# Side-chain changes in a minibinder for a bacterial transposase

The target was a bacterial transposase, possibly a single domain of it.

Target sequence: MIGLPTGTRVWLAAGATDMRRGFDGLAAIVQAKLEEDPFSGHVFVFRGRKGDRIKVLWWSGDGMCLLAKRLEHGRFVWPGAESGVVHLTPAQLSMLLEGIDWRRPTRTRKPTQV

Starting binder sequence: DDFDDDPDASIVMQVRKGNKTYAFVIRLDDDGKLKDIRFADDDPEGLAFVKKTAWKFLVVRPLLDQ

Co-folded model of the target and the binder:
């Protein structure tokens, strides 16, 4: 499980994002489309049109962090564009980053917190 | 952004503090175990900053604890 501070939310932008965007371009999407503060300390996740690339943006308190990951094969599991903005648990974020199906049901746990 | 085109990169990470950007590439094997970490610059202070800042909050912590 990813060690995020208590109260940190993970926001996933459904649909495709232009993977040529860097720090400032992605922060603009957070403000304009997600209506969130890119300096809040929350984690924002974006996927490209081909599905093989993601970028993760967050403010650490000391600097703006940008993580980019590319799969050699396959695509990241992603909600359809109708989902808009989706919240992930830290466990779901960890599964997503490993290229695993983070939406896979579990027999004993709810799909969202509580 | 320069590391986005590395065909062997599993994870590219950048941290911007003020006017400085620190960048590194993490390569994982098929099992998700650490294969290699490569920094854009050989900067010990940059490495310490990245470890302090980024690893506290994301998946790189398990990789850096090896």
């Amino acid at each position: 499980m990813i060690g995020l501070p208590t109260g940190t939310r993970v926001w996933l932008a459904a649909g495709a994002t232009d993977m040529r965007r860097g720090f400032d371009g992605l922060a603009a999407i957070v403000q304009a489309k997600l209506e969130e503060d890119p300096f809040s300390g929350h984690v924002f996740v974006f996927r490209g049109r081909k599905g093989d690339r993601i970028k993760v943006l967050w403010w650490s308190g000391d600097g703006m962090c940008l993580l980019a990951k590319r799969l050699e094969h396959g695509r990241f599991v992603w909600p359809g564009a109708e989902s808009g903005v989706v919240h992930l648990t830290p466990a779901q974020l960890s599964m997503l980053l490993e290229g695993i199906d983070w939406r896979r049901p579990t027999r004993t746990r709810k799909p969202t917190q509580v | 952004d320069d590391f986005d085109d590395d065909p062997d990169a599993s994870i590219v990470m950048q941290v911007r503090k003020g006017n400085k950007t620190y960048a590194f590439v993490i390569r994982l094997d098929d099992d998700g175990k650490l294969k290699d970490i490569r920094f854009a610059d050989d900067d010990p202070e940059g490495l310490a900053f990245v470890k302090k800042t980024a690893w506290k909050f994301l998946v790189v912590r398990p990789l850096l604890d090896q």

All structures and binding effects described here were computed, and none should be taken as an experimental measurement.

## Design 1: p.Arg16Tyr

The p.Arg16Tyr mutation gave a poorer predicted binder than the starting design and was dropped. Arg16, on the binder's first strand, had rested against target Phe23, formed a salt bridge with target Asp24 and shared a backbone hydrogen bond with target Met64. With tyrosine, the complex could not be modelled reliably. A rigid ring may fit badly where a flexible chain had lain.

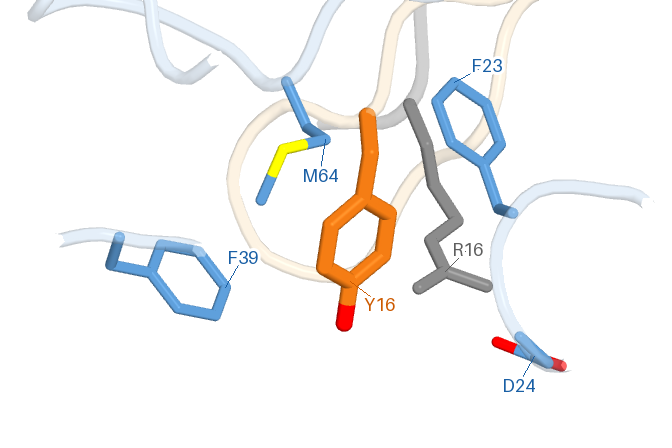
The p.Arg16Tyr site, with the old side chain in gray, the new one in orange and target Phe23, Asp24, Phe39 and Met64 in blue. Only one of the repeated predictions is pictured each time, with dashes for its possible hydrogen bonds; the description keeps to bonds found in a majority of the models.

## Design 2: p.Met13Val + p.Gln14Arg + p.Phe49His

Predicted affinity was essentially unchanged by p.Met13Val + p.Gln14Arg + p.Phe49His, so the starting design stayed. On the binder's first strand, Val13 touched target Leu67 where methionine had touched target Trp58. Arg14 preserved both the contact with target Phe23 and the backbone bond to target Leu66. In the binder's helix, His49 lay against target Asp62 as phenylalanine had.

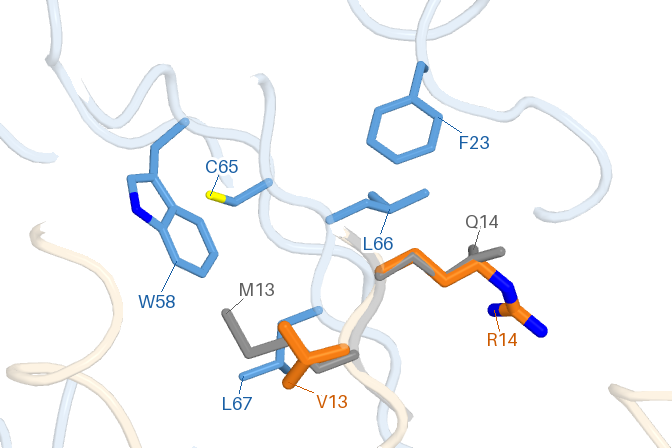
Binder mutations p.Met13Val + p.Gln14Arg beside target Phe23, Trp58, Cys65, Leu66 and Leu67.

## Design 3: p.Phe49Leu

On its own, p.Phe49Leu had a neutral predicted effect and was not kept. The smaller side chain on the binder's helix only grazed target Asp62, against which the ring had packed. An apolar contact with a carboxylate was probably worth little to begin with.

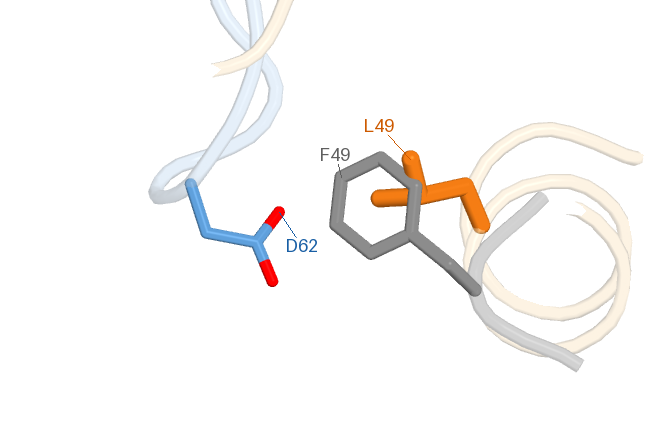
The p.Phe49Leu site and target Asp62.

## Design 4: p.Phe24Met

The modelled interface improved with p.Phe24Met, making this the best design so far. Neither residue at this position, on the binder's second strand, made a lasting contact with the target, although binder Val15 gained one with target Gly63. Flexible methionine may have let the first strand settle differently, but the contacts offered no direct explanation.

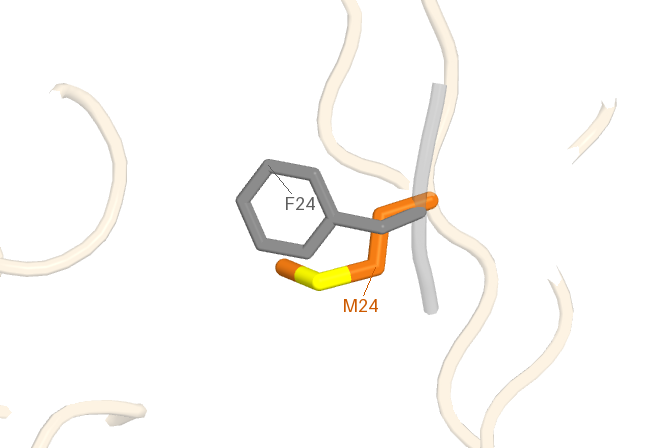
The p.Phe24Met site, with no target residue near enough to be drawn.

## Design 5: p.Lys56Ile

Adding p.Lys56Ile left predicted affinity about level with the best design so far, and lysine was retained. This binder helix position lost its backbone hydrogen bond to target Gly3, while the isoleucine leaned on target Trp58. The new hydrophobic contact may have roughly paid for the lost bond.

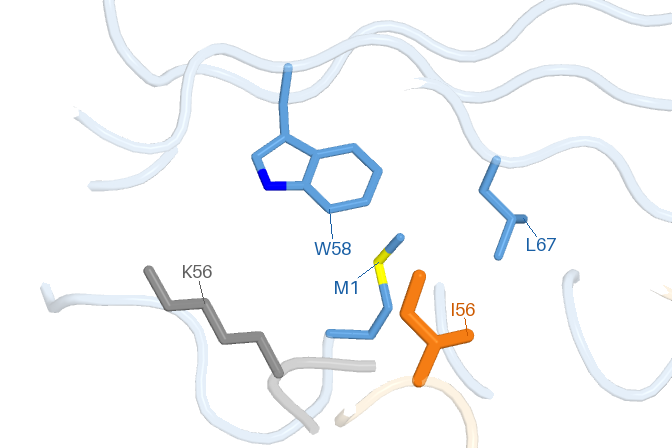
The p.Lys56Ile site near target Met1, Trp58 and Leu67, with the previous binder superimposed on the new pose.

## Design 6: p.Arg16Leu

With p.Arg16Leu, the design was expected to bind about as well as before, and it was not adopted. Binder Leu16 gave up the salt bridge to target Asp24 but still covered target Phe23 and paired with the backbone of target Met64. This suggested that arginine's aliphatic stem and main chain mattered more than its charge.

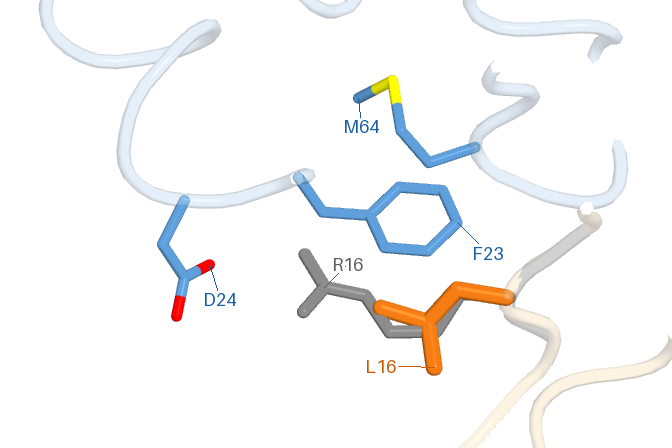
Binder mutation p.Arg16Leu among target Phe23, Asp24 and Met64.

## Design 7: p.Ile11Met

The p.Ile11Met mutation made no appreciable difference to predicted binding and was set aside. From the binder's first strand, both side chains lay against target Leu67 and Lys69. A leucine and the stem of a lysine offer an apolar surface that apparently accepted either shape.

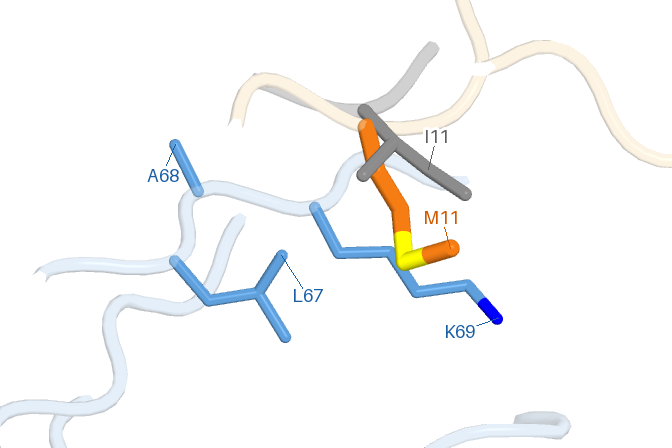
The p.Ile11Met site alongside target Leu67, Ala68 and Lys69.

## Design 8: p.Arg16Val + p.Thr53Ile + p.Leu58Val

Predicted affinity was lower with p.Arg16Val + p.Thr53Ile + p.Leu58Val, and all three were discarded. Binder Val16 kept its contacts with target Phe23 and Met64 but could not bridge to Asp24. In the helix, Ile53 added target Trp58 to an existing contact with Cys65, while the binder's loop position 58 lost its faint touch on target Ile2. Binder Val15 also came away from target Gly63. Since the salt bridge had been dispensable in design 6, altered packing was the likelier cause, though no single mutation could be blamed.

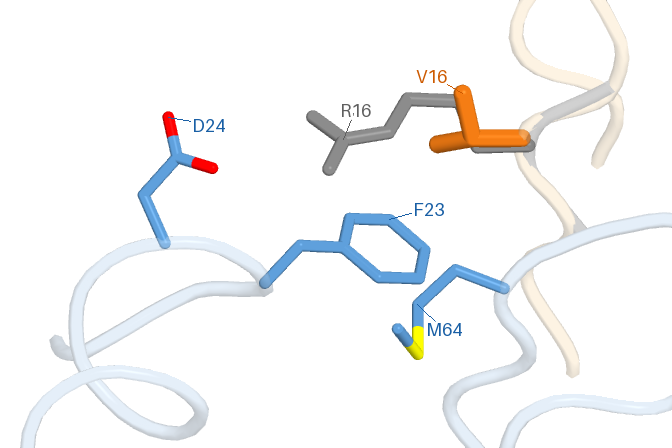
The p.Arg16Val site with target Phe23, Asp24 and Met64.

## Design 9: p.Ile11Leu + p.Lys56Gln + p.Leu58Pro

Combining p.Ile11Leu + p.Lys56Gln + p.Leu58Pro produced a comparable predicted binder, which was not carried forward. Binder Leu11 still sat against target Leu67 and Lys69. Gln56 lost the backbone bond to target Gly3 and merely brushed the target, and Pro58 exchanged a marginal contact with target Ile2 for equally light ones with Met1 and Ser94. A new hydrogen bond from binder Ser10 to target Glu72 may have offset the loss.

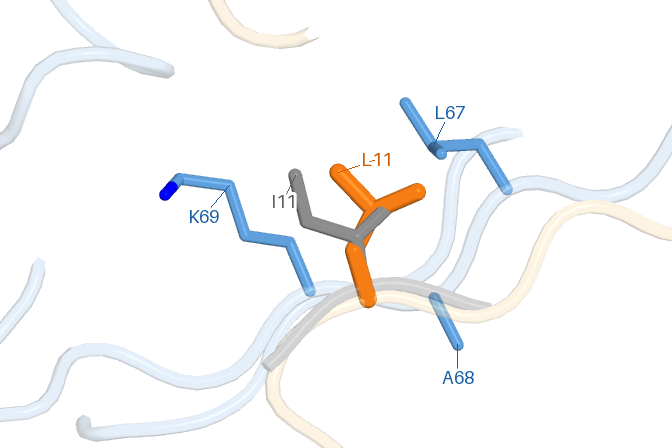
Binder mutation p.Ile11Leu next to target Leu67, Ala68 and Lys69.

## Design 10: p.Asp2Pro + p.Val15Glu + p.Phe57Ile

The net predicted effect of p.Asp2Pro + p.Val15Glu + p.Phe57Ile was neutral, and none was kept. In the binder's loops, Pro2 lost a salt bridge to target Lys55, and Ile57 lost the ring's contacts with target Trp58, Leu67 and Leu97. On the strand, Glu15 preserved valine's packing and hydrogen-bonded to target Ser60, but brought its negative charge close to target Asp62. That aspartate parted from binder Phe49 and formed a salt bridge with binder Lys17. Gains and losses may have cancelled.

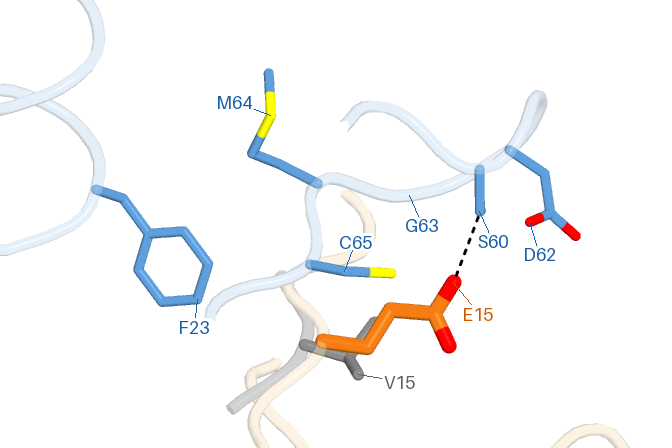
The p.Val15Glu site with target residues including Ser60, Asp62, Gly63 and Cys65.

## Design 11: p.Gln14Glu

Predicted affinity held steady with p.Gln14Glu, so glutamine remained. Binder Glu14, nearly identical in shape, made the same contact with target Phe23 and the same backbone bond to target Leu66. Elsewhere, binder Asp30 approached the like-charged target Glu72 without an evident penalty.

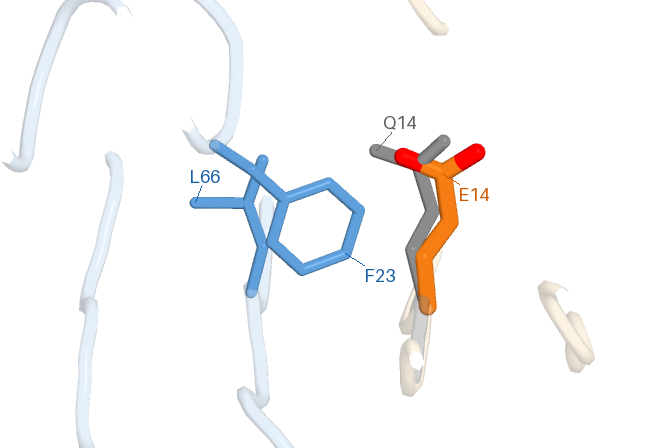
Binder mutation p.Gln14Glu beside target Phe23 and Leu66.

## Design 12: p.Phe3Glu + p.Val15Ile + p.Arg16Trp

The design carrying p.Phe3Glu + p.Val15Ile + p.Arg16Trp was expected to be a much weaker binder and was rejected. Previously, binder loop residue Phe3 had skimmed target Arg70, Val15 had fitted against target Gly63 and Cys65, and Arg16 had engaged target Phe23, Asp24 and Met64. No dependable bound arrangement emerged afterwards. The parallel with tyrosine in design 1 cast suspicion on the bulky Trp16, although either companion could have contributed.

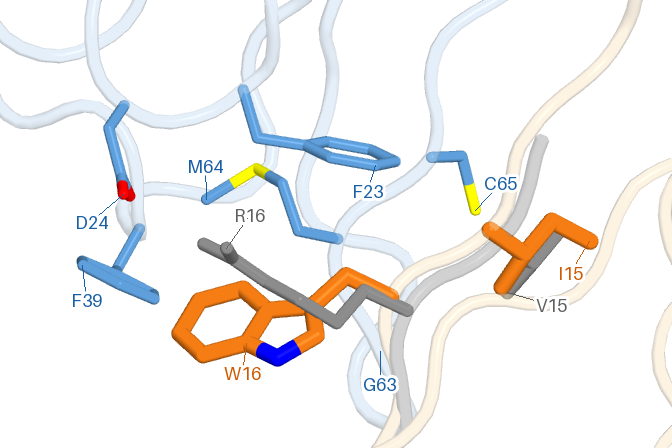
Binder mutations p.Val15Ile + p.Arg16Trp with target Phe23, Asp24, Phe39, Gly63, Met64 and Cys65.

## Design 13: p.Val15Lys

The modelled interface neither improved nor deteriorated with p.Val15Lys, and valine stayed. Binder Lys15 kept the packing against target Gly63 and Cys65, adding a hydrogen bond to target Ser60 and a salt bridge to target Asp62. The aspartate again paired with binder Lys17 and left binder Phe49. The cost of stripping water from these charges may have consumed the benefit of pairing them.

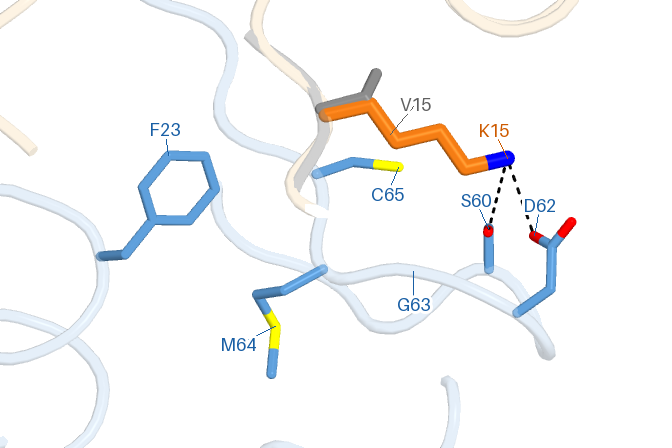
The p.Val15Lys site amid target residues including Ser60, Asp62, Gly63 and Cys65.

## Design 14: p.Phe49Leu + p.Thr53Asn + p.Leu58Pro

Predicted affinity was much higher with p.Phe49Leu + p.Thr53Asn + p.Leu58Pro, and all three joined p.Phe24Met in the best design so far. On the binder's helix, Asn53 kept threonine's contact with target Cys65 and added a hydrogen bond to target Ser60, while Leu49 stayed against target Asp62. Pro58 lightly touched target Met1 instead of Ile2, and binder Phe3 gained a contact with target Arg53.

An amide is a natural partner for a serine hydroxyl, and the other two mutations had appeared in neutral designs, which made Asn53 a plausible contributor. It was never tested alone, however, so the gain belonged to the combination.

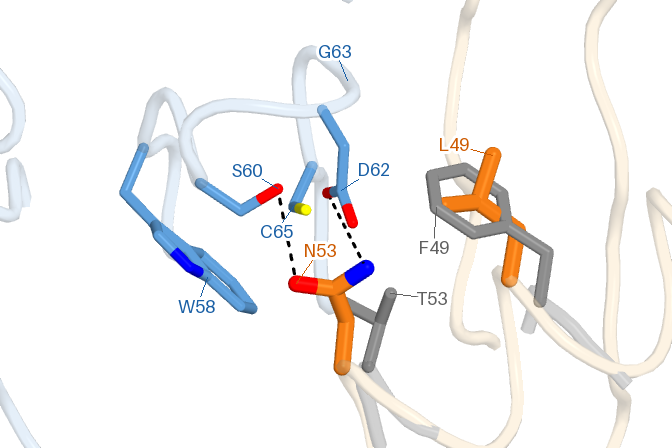
Binder mutations p.Phe49Leu + p.Thr53Asn near target Trp58, Ser60, Asp62, Gly63 and Cys65.

## Design 15: p.Gln14Val

The modelled interface deteriorated with p.Gln14Val, which was not retained. Binder Val14 still met target Phe23 and the backbone of Leu66, so the local contacts did not explain the result. Farther away, binder Asp4 replaced Asp2 as the partner of target Lys55, binder Asp8 gained a backbone bond to target Arg70, and binder Phe3 left target Arg53 and Ala68. Because arginine and glutamate had been tolerated, position 14 may prefer a longer side chain without a branch next to the backbone.

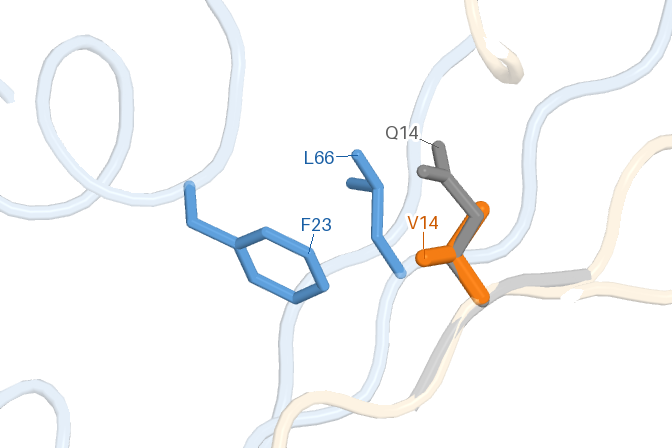
The p.Gln14Val site with target Phe23 and Leu66.

## Design 16: p.Arg16Met

Introducing p.Arg16Met gave an equivalent predicted binder, leaving arginine in place. Binder Met16 lost the salt bridge to target Asp24 but packed against target Phe23 and Met64, with its backbone bond intact. As with leucine, a sufficiently long aliphatic chain seemed to be enough.

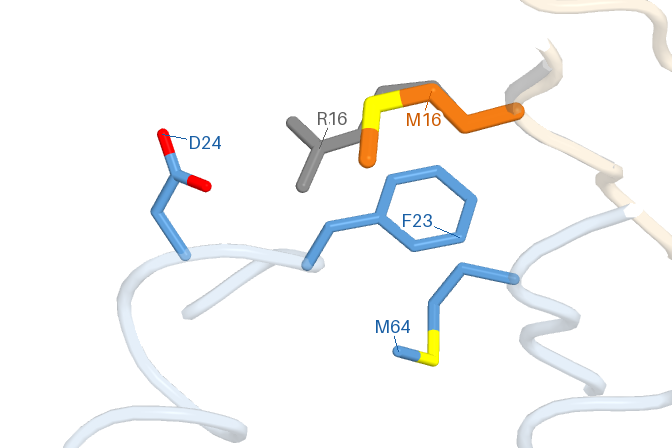
Binder mutation p.Arg16Met alongside target Phe23, Asp24 and Met64.

## Design 17: p.Trp55Arg

The predicted effect of p.Trp55Arg was positive, and the mutation was kept. Neither side chain at this binder helix position consistently reached the target. Elsewhere, binder Asp4 gained a salt bridge with target Arg53, and binder Phe57 added a contact with target Val56. The benefit was presumably indirect, perhaps a shift of the helix and the loop after it.

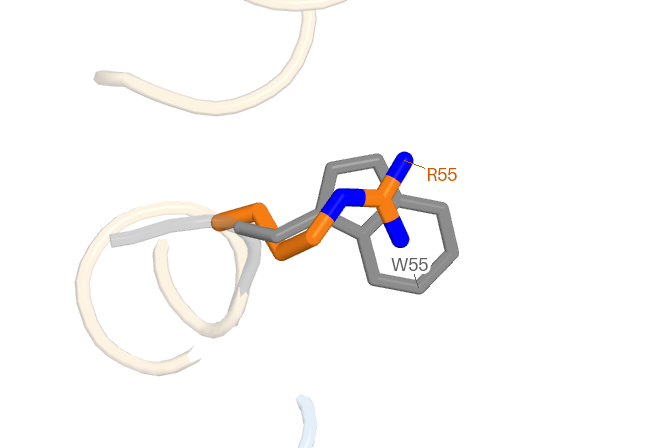
The p.Trp55Arg site, with no target residue close enough to show.

## The best design overall

Design 17 was the best overall and a far better predicted binder than the start. It carried p.Phe24Met + p.Phe49Leu + p.Thr53Asn + p.Trp55Arg + p.Leu58Pro, and its interface was modelled with confidence.

Final binder sequence: DDFDDDPDASIVMQVRKGNKTYAMVIRLDDDGKLKDIRFADDDPEGLALVKKNARKFPVVRPLLDQ

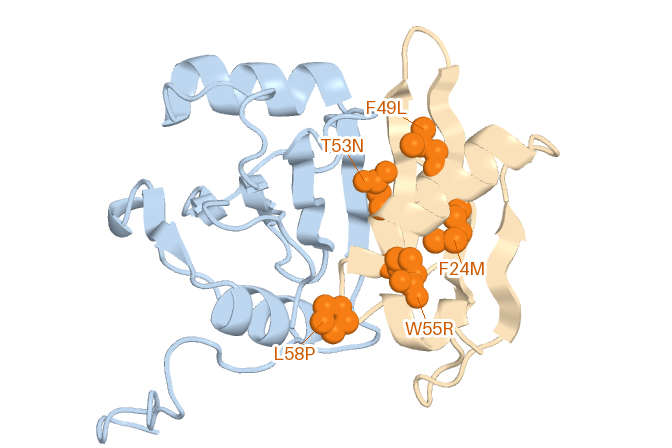
The whole final complex, with the target in pale blue, the binder in pale orange and side chains that differ from the start as orange spheres.

## What the predictions favored

The predictions favored a binder strand paired edge to edge with the target, with binder positions 10, 12, 14 and 16 bonded to the backbones of target Arg70, Ala68, Leu66 and Met64. Along that binder strand, aliphatic side chains suited positions 11 and 13, and position 15 accepted valine or either charge. Beside target Phe23, binder position 14 accommodated glutamine, glutamate or arginine, and position 16 arginine, leucine or methionine.

Beyond the strand, the favored arrangement placed binder Leu49 and Lys52 at target Asp62, and the amide of binder Asn53 at target Ser60. Binder Phe57, Pro58 and Val59 covered a largely apolar patch including target Ile2, Trp58 and Leu97, while binder Phe3 and Asp4 met target Arg53. Methionine at binder position 24 and arginine at 55 both outperformed aromatic residues without lasting target contacts of their own.

The predictions argued against aromatic rings at binder position 16, valine at 14 and, less certainly, valine at 16. They also gave no reason to expect that an extra salt bridge from binder position 15 would by itself strengthen binding.